A minibinder against an almond UDP-glycosyltransferase

The surface our binder covers is a largely hydrophobic stretch of helix and neighbouring strands on a UDP-glycosyltransferase superfamily protein from Prunus dulcis. The 72-residue binder meets it with its first helix and second strand. Every structure and outcome here is a computer prediction, with nothing measured at the bench.

The target: MDSTRELEPPPTSVCHVVSLPYPGRGHINPMMNLCKLLSSKKPDILITFVVTEEWHGFMGSDQKPHNIRFATVPNLIPSELVRANDILGFVEAVNTKLEAPVEQLLDRLEQPVSAIVADLDVVWATRVASRRNIPVASLWPMSPSVISGACIIT

The starting binder: MSKKKKTITIRGSLRSGNHIMRFTFRSKEDAKDKPEQEELLKFLLEVLVEYFRQQNGGDVEVEIEVEEKYED

Computed backbone of the complex, before any changes:
């Protein structure tokens, strides 16, 4: 007799968030900290945290929850190690070279994307989300340690 | 029958003392996806408020503006 007719509830609340941090010092860690809080408040969330190959290397063995995974895009922008030498060139590269690789990455994900959480300075994220009919949250995370100490010189 | 669709944009800021976080949520409303999207957006906002409180302490002031645009 089949006694397994009691089914677990469908995973209607399974949700996959793609996080698009700005690929620079001062932006990555605040976004990861936000993602860690999301993970702790909703343990069944899947978070795909998108970084360049370079930033994946920098973050390497950092501890993170099991429901946060990295996904990488090619190193198509200048290195963080030289960003200060040409800030405007770095910004231009982020604005013009990362949108297509991120779209290709999204095409390869097996889990449907429920929302994108992006840094406000990733200006193309809204366009990517709109084309795919995905809700997008754009935010500029303040870095309290940097802002409270360094930013106020007036 | 086709359904009218609308784009919902929620813009807001969280403030505590001299610290501010600005955010925008944008989604297209589709009857099929609406309950799940609303639950997710509410969850994200609640977490953003908690994140901001943990980072800055003190009272958090929230300002929110909602904009709806319809497709003809």

Each mutant is built on the best binder so far, which we call the parent.

1. We begin with Met21Phe and Arg26Phe. Met21 rests on target Pro141, while Arg26 lies against target Thr126 and pairs its backbone with Val136. Here's what they do: they lower predicted affinity. Phe21 adds target Trp140, but the binder shifts, and Phe26 meets target Ser130 without that backbone bond. Weakened strand pairing may be the cost.

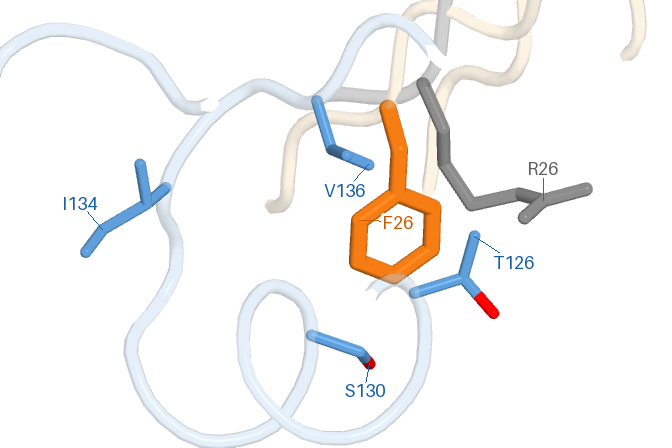
Arg26Phe near target Thr126, Ser130 and Val136, with the old side chain gray, the new one orange and the target blue. These views use one predicted model apiece and draw its polar contacts as dashes; the description keeps to bonds found in a majority of the models.

2. Phe23Val shrinks a residue that only grazes target Ser138 and Leu139. Against the target, this form is predicted to perform worse than the parent. Val23 finds no stable contact, the binder moves, and its Thr24 loses a backbone bond to target Ser138. The ring may help seat the strand.

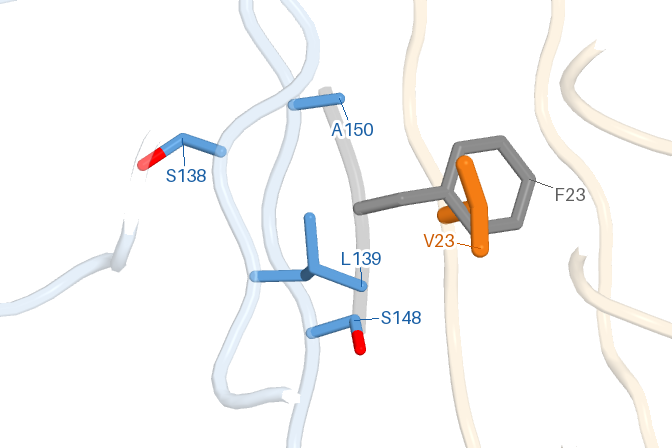
Phe23Val near target Ser138 and Leu139.

3. Next come Thr7Ile, Met21Leu, Thr24Val and Arg53Lys. Met21 touches target Pro141, Thr24 pairs with target Ser138, and the others have no regular partner. The mutant looks like a step backward in the model. Leu21 switches to target Leu139 and Val24 lacks the backbone bond, though we cannot blame any single substitution.

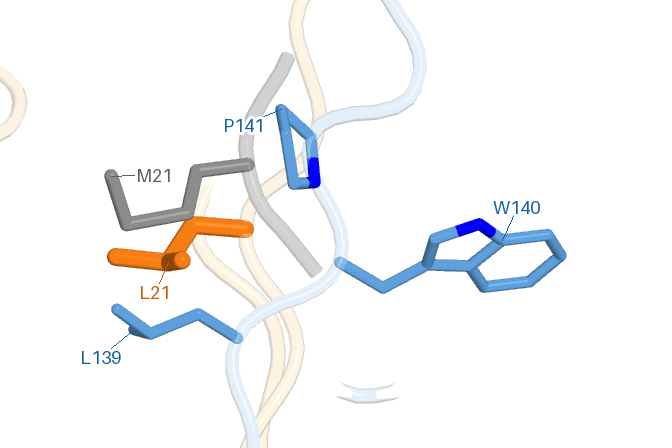
Met21Leu near target Leu139, Trp140 and Pro141.

4. Leu48Glu changes a helix residue nestled against target Leu34 and Leu139. The target is predicted to find this a looser partner. Glu48 keeps only Leu139, and burying a carboxylate among leucines probably costs more than it returns.

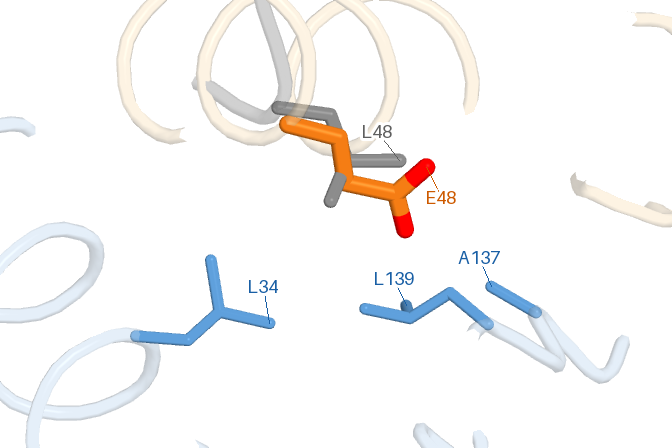
Leu48Glu near target Leu34, Ala137 and Leu139.

5. Phe23His revisits the light contact with target Ser138 and Leu139. Swap it in and we get a much weaker binder, by prediction. His23 meets target Cys151 in a displaced binder, again without the backbone bond to target Ser138. A smaller, polar ring apparently cannot hold the strand in place.

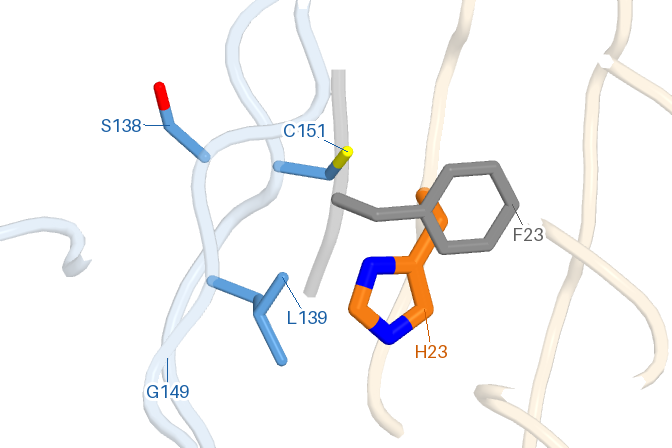
Phe23His near target Ser138, Leu139 and Cys151.

6. Now take Arg22Met, Phe23Tyr, Arg26Leu and Glu50Met. The first two positions brush the target around Ser138 and Leu139, Arg26 contacts target Thr126 and Val136, and Glu50 leans on target Leu37. This binder underperforms the parent in the model. Met22 and Tyr23 remain peripheral, Leu26 keeps its backbone bond and rests on Val136, and Met50 moves to target Lys41. These modest changes offer no clear explanation.

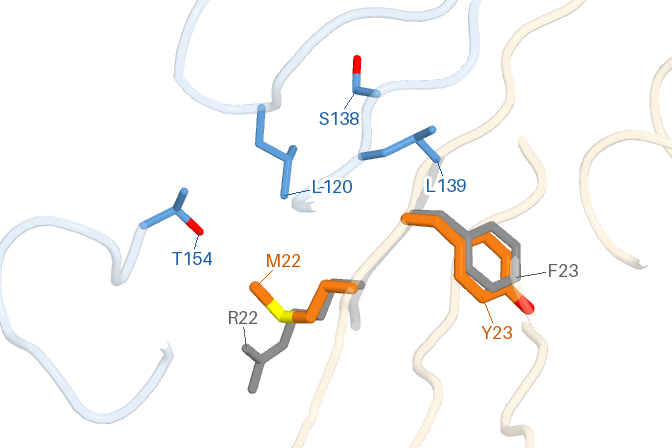
Arg22Met and Phe23Tyr near target Leu120, Ser138 and Leu139.

7. This mutant combines Arg26Phe, Leu44Val, Tyr51Gly and Gln55Ile. On the target, Arg26 contacts Thr126 and Val136, Leu44 skims Leu38 and Val117, and Tyr51 hydrogen-bonds to the Pro30 backbone while covering Asn33, Leu34 and Leu37; Gln55 is free. Together they sharply lower predicted affinity. The binder shifts, with Phe26 still bonded to Val136, but Gly51 hardly reaches Leu37. Losing the tyrosine is the likeliest cause, though it is not isolated.

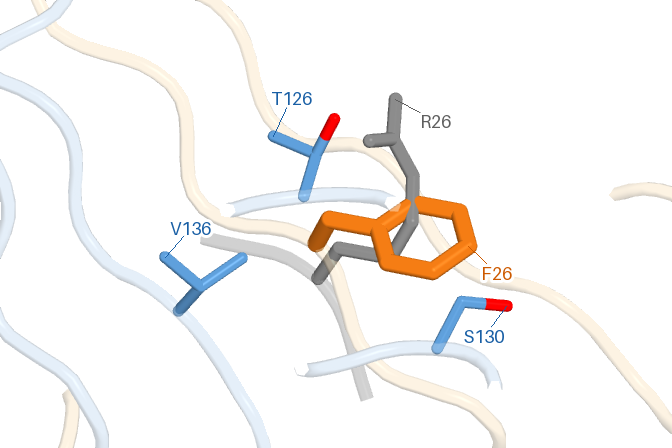
Arg26Phe near target Thr126, Ser130 and Val136.

8. Ile20Glu and Glu50Ser alter one residue with no lasting contact and one resting on target Leu37. This form performs on a par with the parent in the prediction, so the parent stays. Glu20 pairs its backbone with target Pro144 and touches Val146, while Ser50 nearly lets go. Gain and loss may cancel, or both may be minor.

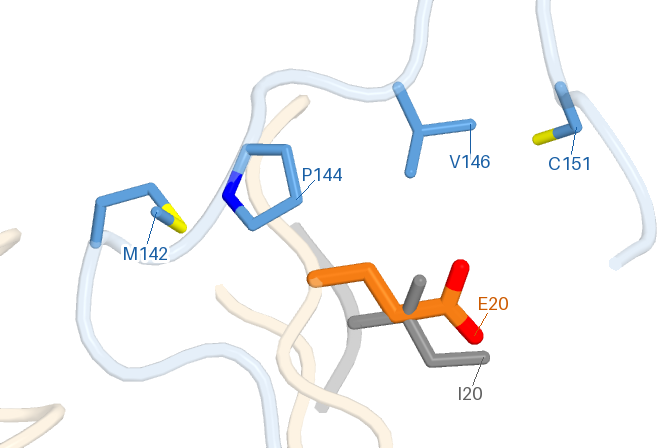
Ile20Glu near target Pro144 and Val146.

9. With Phe23Ile and Arg26Ile, we change residues lying by target Ser138 and Leu139, and by target Thr126 and Val136, respectively. The model makes this a step backward. Ile23 meets target Ala150, and Ile26 bonds to the backbone of target Ile152 and Thr154. The strand has changed partners, and the new pairing seems a poorer one.

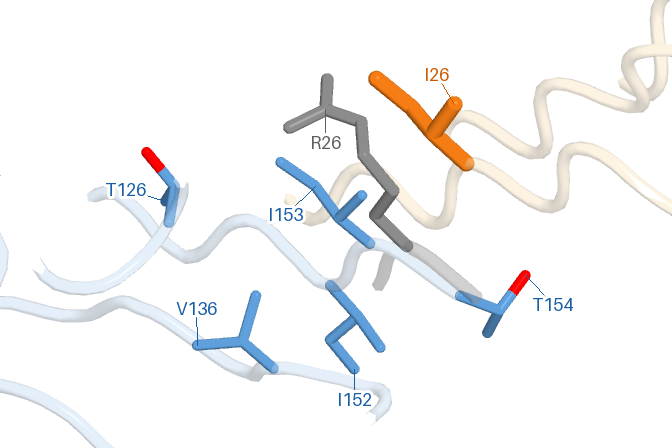
Arg26Ile with target Thr126, Val136, Ile152 and Thr154.

10. Consider Asn18Glu, Ile20Val, Phe25Tyr and Arg26Thr. The first two positions have no stable contacts, Phe25 sits on target Ala137, and Arg26 contacts target Thr126 and Val136. The target is predicted to find this a tighter partner, and all four carry forward. Glu18 stays free, Val20 grazes target Pro144, Tyr25 adds target Pro135, and Thr26 keeps the backbone bond while giving up Thr126. Broader ring packing and threonine's liking for strands may both contribute.

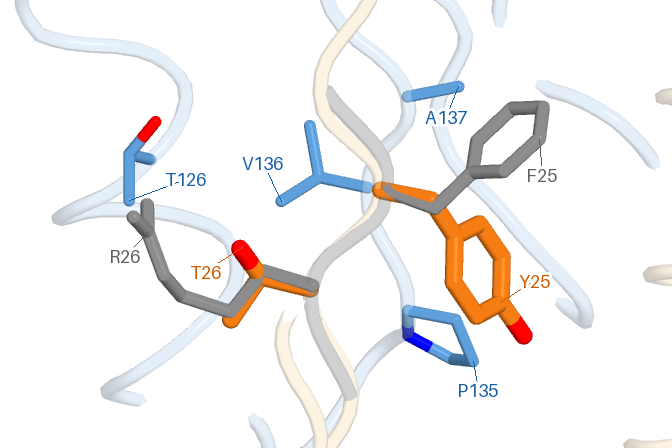
Arg26Thr and Phe25Tyr near target Thr126, Pro135, Val136 and Ala137.

11. Here we make Lys28Asn, Leu40Tyr, Val47Leu and Phe52Tyr. On the target, Lys28 brushes Ser130 and Asn133, Leu40 touches Ser114, Val47 fits against Leu37, Leu38 and Lys41, and Phe52 meets Pro144. We end up with a far weaker predicted binder. The model cannot place it reliably, so crowding by the three enlarged side chains is only a guess.

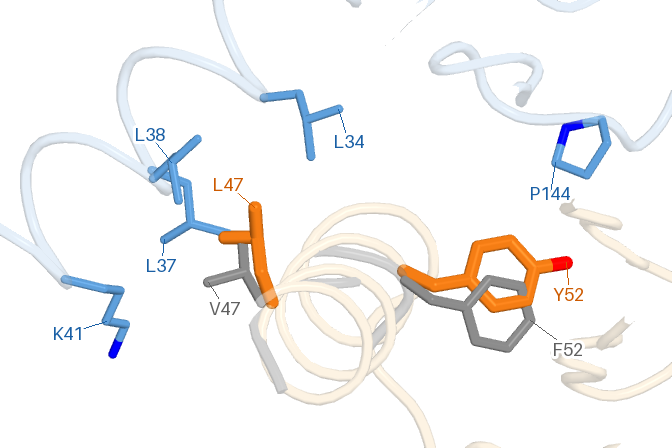
Val47Leu and Phe52Tyr with target Leu37, Leu38, Lys41 and Pro144.

12. Next are Lys28Glu, Leu40Val, Phe43Asn and Tyr51Phe. Lys28 skims target Ser130, Leu40 touches target Ser114, and Phe43 covers target Leu38, Lys41 and Lys42. Tyr51 lies on the target helix, hydrogen-bonding to the backbone of Pro30 and, in this parent, Pro141. This binder falls far short of the parent in predicted binding. Glu28 bonds to Ser130 and Asn43 to Lys42, but Val40 loosens and Phe51 keeps its packing without either hydrogen bond. The new polar contacts probably cannot repay the lost hydroxyl and hydrophobic cover.

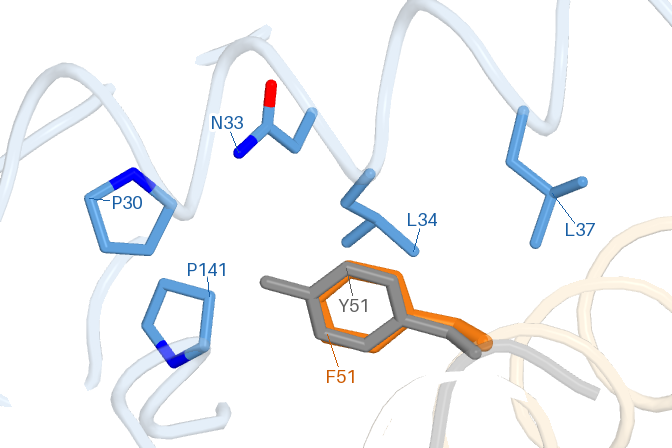
Tyr51Phe near target Pro30, Leu34, Leu37 and Pro141.

13. Arg22Val and Lys28Leu replace charged residues that skim the target, around Leu139 and Ser130 respectively. They lower predicted affinity. Both replacements stay marginal, so the contacts leave the drop unexplained.

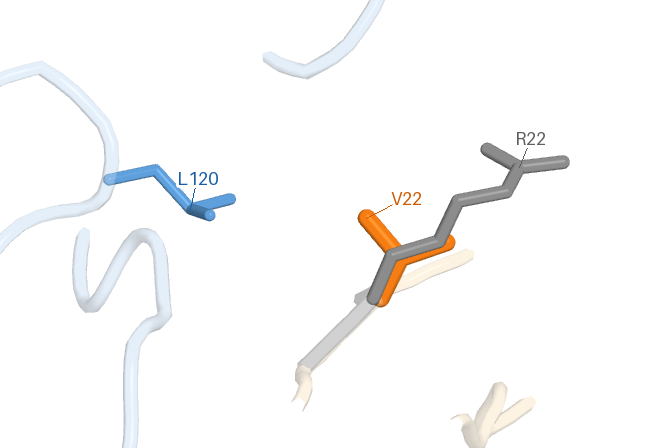
Arg22Val near target Leu120.

14. Thr24Ala and Phe52Tyr change the backbone partner of target Ser138 and the ring on target Pro144. This form is predicted to perform far worse than the parent. The binder shifts and both contacts disappear. Alanine's weaker strand preference could be responsible, as could the added hydroxyl, also present in mutant 11.

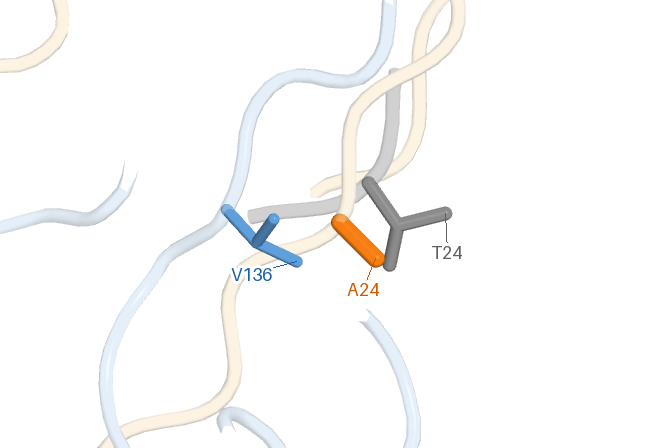
Thr24Ala near target Val136, with the old binder laid onto the new pose.

15. Gln37Arg changes a helix residue that just reaches target Pro135. In the model it looks like an improvement, and becomes the parent. Arg37 lies against Pro135 and hydrogen-bonds to the backbone of target Asn133. Its extra length likely lets it do both.

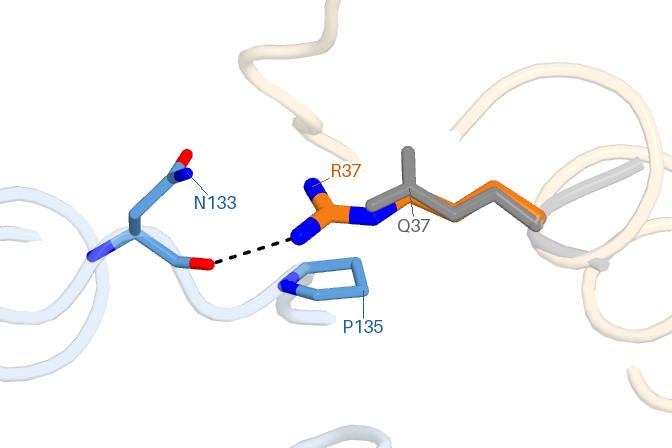
Gln37Arg near target Asn133 and Pro135.

16. Leu40His and Glu50Ile replace the residues on target Ser114 and Leu37, respectively. The target is expected to find this a looser partner. Ile50 adds target Lys41, but His40 loses its hold, the binder moves, and its Tyr51 releases target Pro141. The helix may need leucine at 40 to sit snugly.

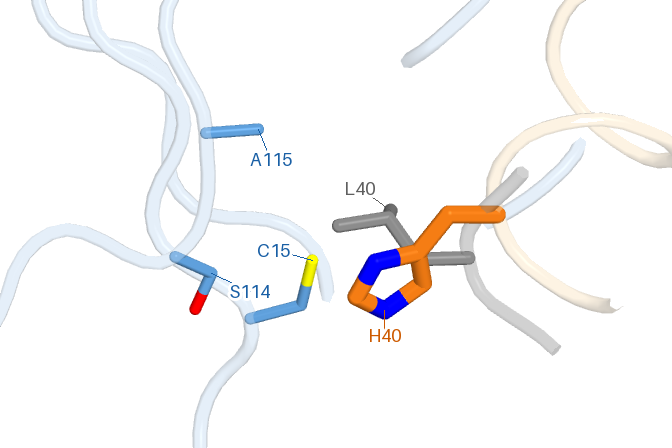
Leu40His near target Cys15, Ser114 and Ala115.

17. Thr24Val and Tyr70Asp alter the backbone partner of target Ser138 and a third-strand residue with no regular contact. Swap them in and we get a stronger predicted binder, so both stay. Val24 keeps the bond and Asp70 stays free, leaving no obvious reason for the gain. Valine suits strands, but it also appeared in mutant 3, so context seems to matter.

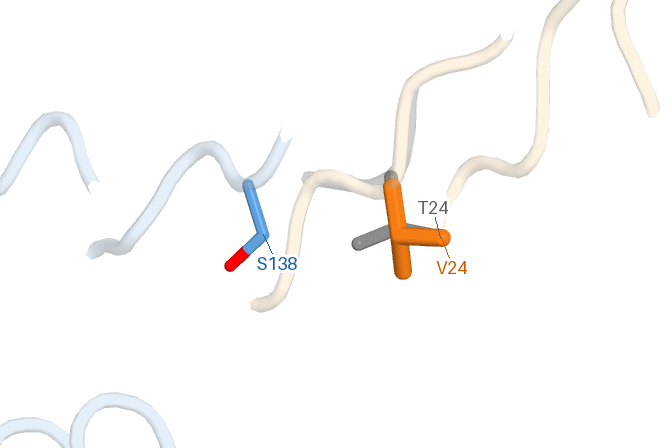
Thr24Val beside target Ser138.

Mutant 17 is the best overall, predicted to bind far better than the start, with a confidently modelled interface. It carries Asn18Glu, Ile20Val, Thr24Val, Phe25Tyr, Arg26Thr, Gln37Arg and Tyr70Asp.

Its sequence: MSKKKKTITIRGSLRSGEHVMRFVYTSKEDAKDKPEREELLKFLLEVLVEYFRQQNGGDVEVEIEVEEKDED

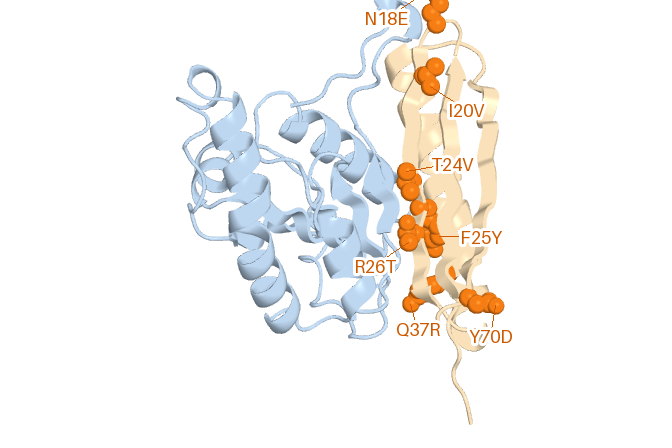
The final complex, target pale blue and binder pale orange, with side chains that differ from the start as orange spheres.

So what does this target want? The predictions favor a strand held in register, with binder positions 18, 20, 24 and 26 pairing through their backbones with target Val146, Pro144, Ser138 and Val136. Valine or threonine suits the last three, and phenylalanine is preferred at 23 despite its light contact. Around target Pro135, they favor Tyr25 and Ser27, plus a long Arg37 reaching the target's Asn133 backbone.

On the binder's helix, they favor hydrophobic Leu40 against target Ser114, and Phe43, Val47 and Leu48 along the patch formed by target Leu34, Leu37 and Leu38. Tyr51 supplies both a ring for packing and a hydroxyl for the target backbone at Pro30 and Pro141.

The clearest things to avoid are a charge at 48 and replacing Phe23. With less certainty, because the substitutions came in groups, the predictions also disfavor replacing Leu40 or Tyr51, tyrosine at 52, and bulky hydrophobic side chains at 26.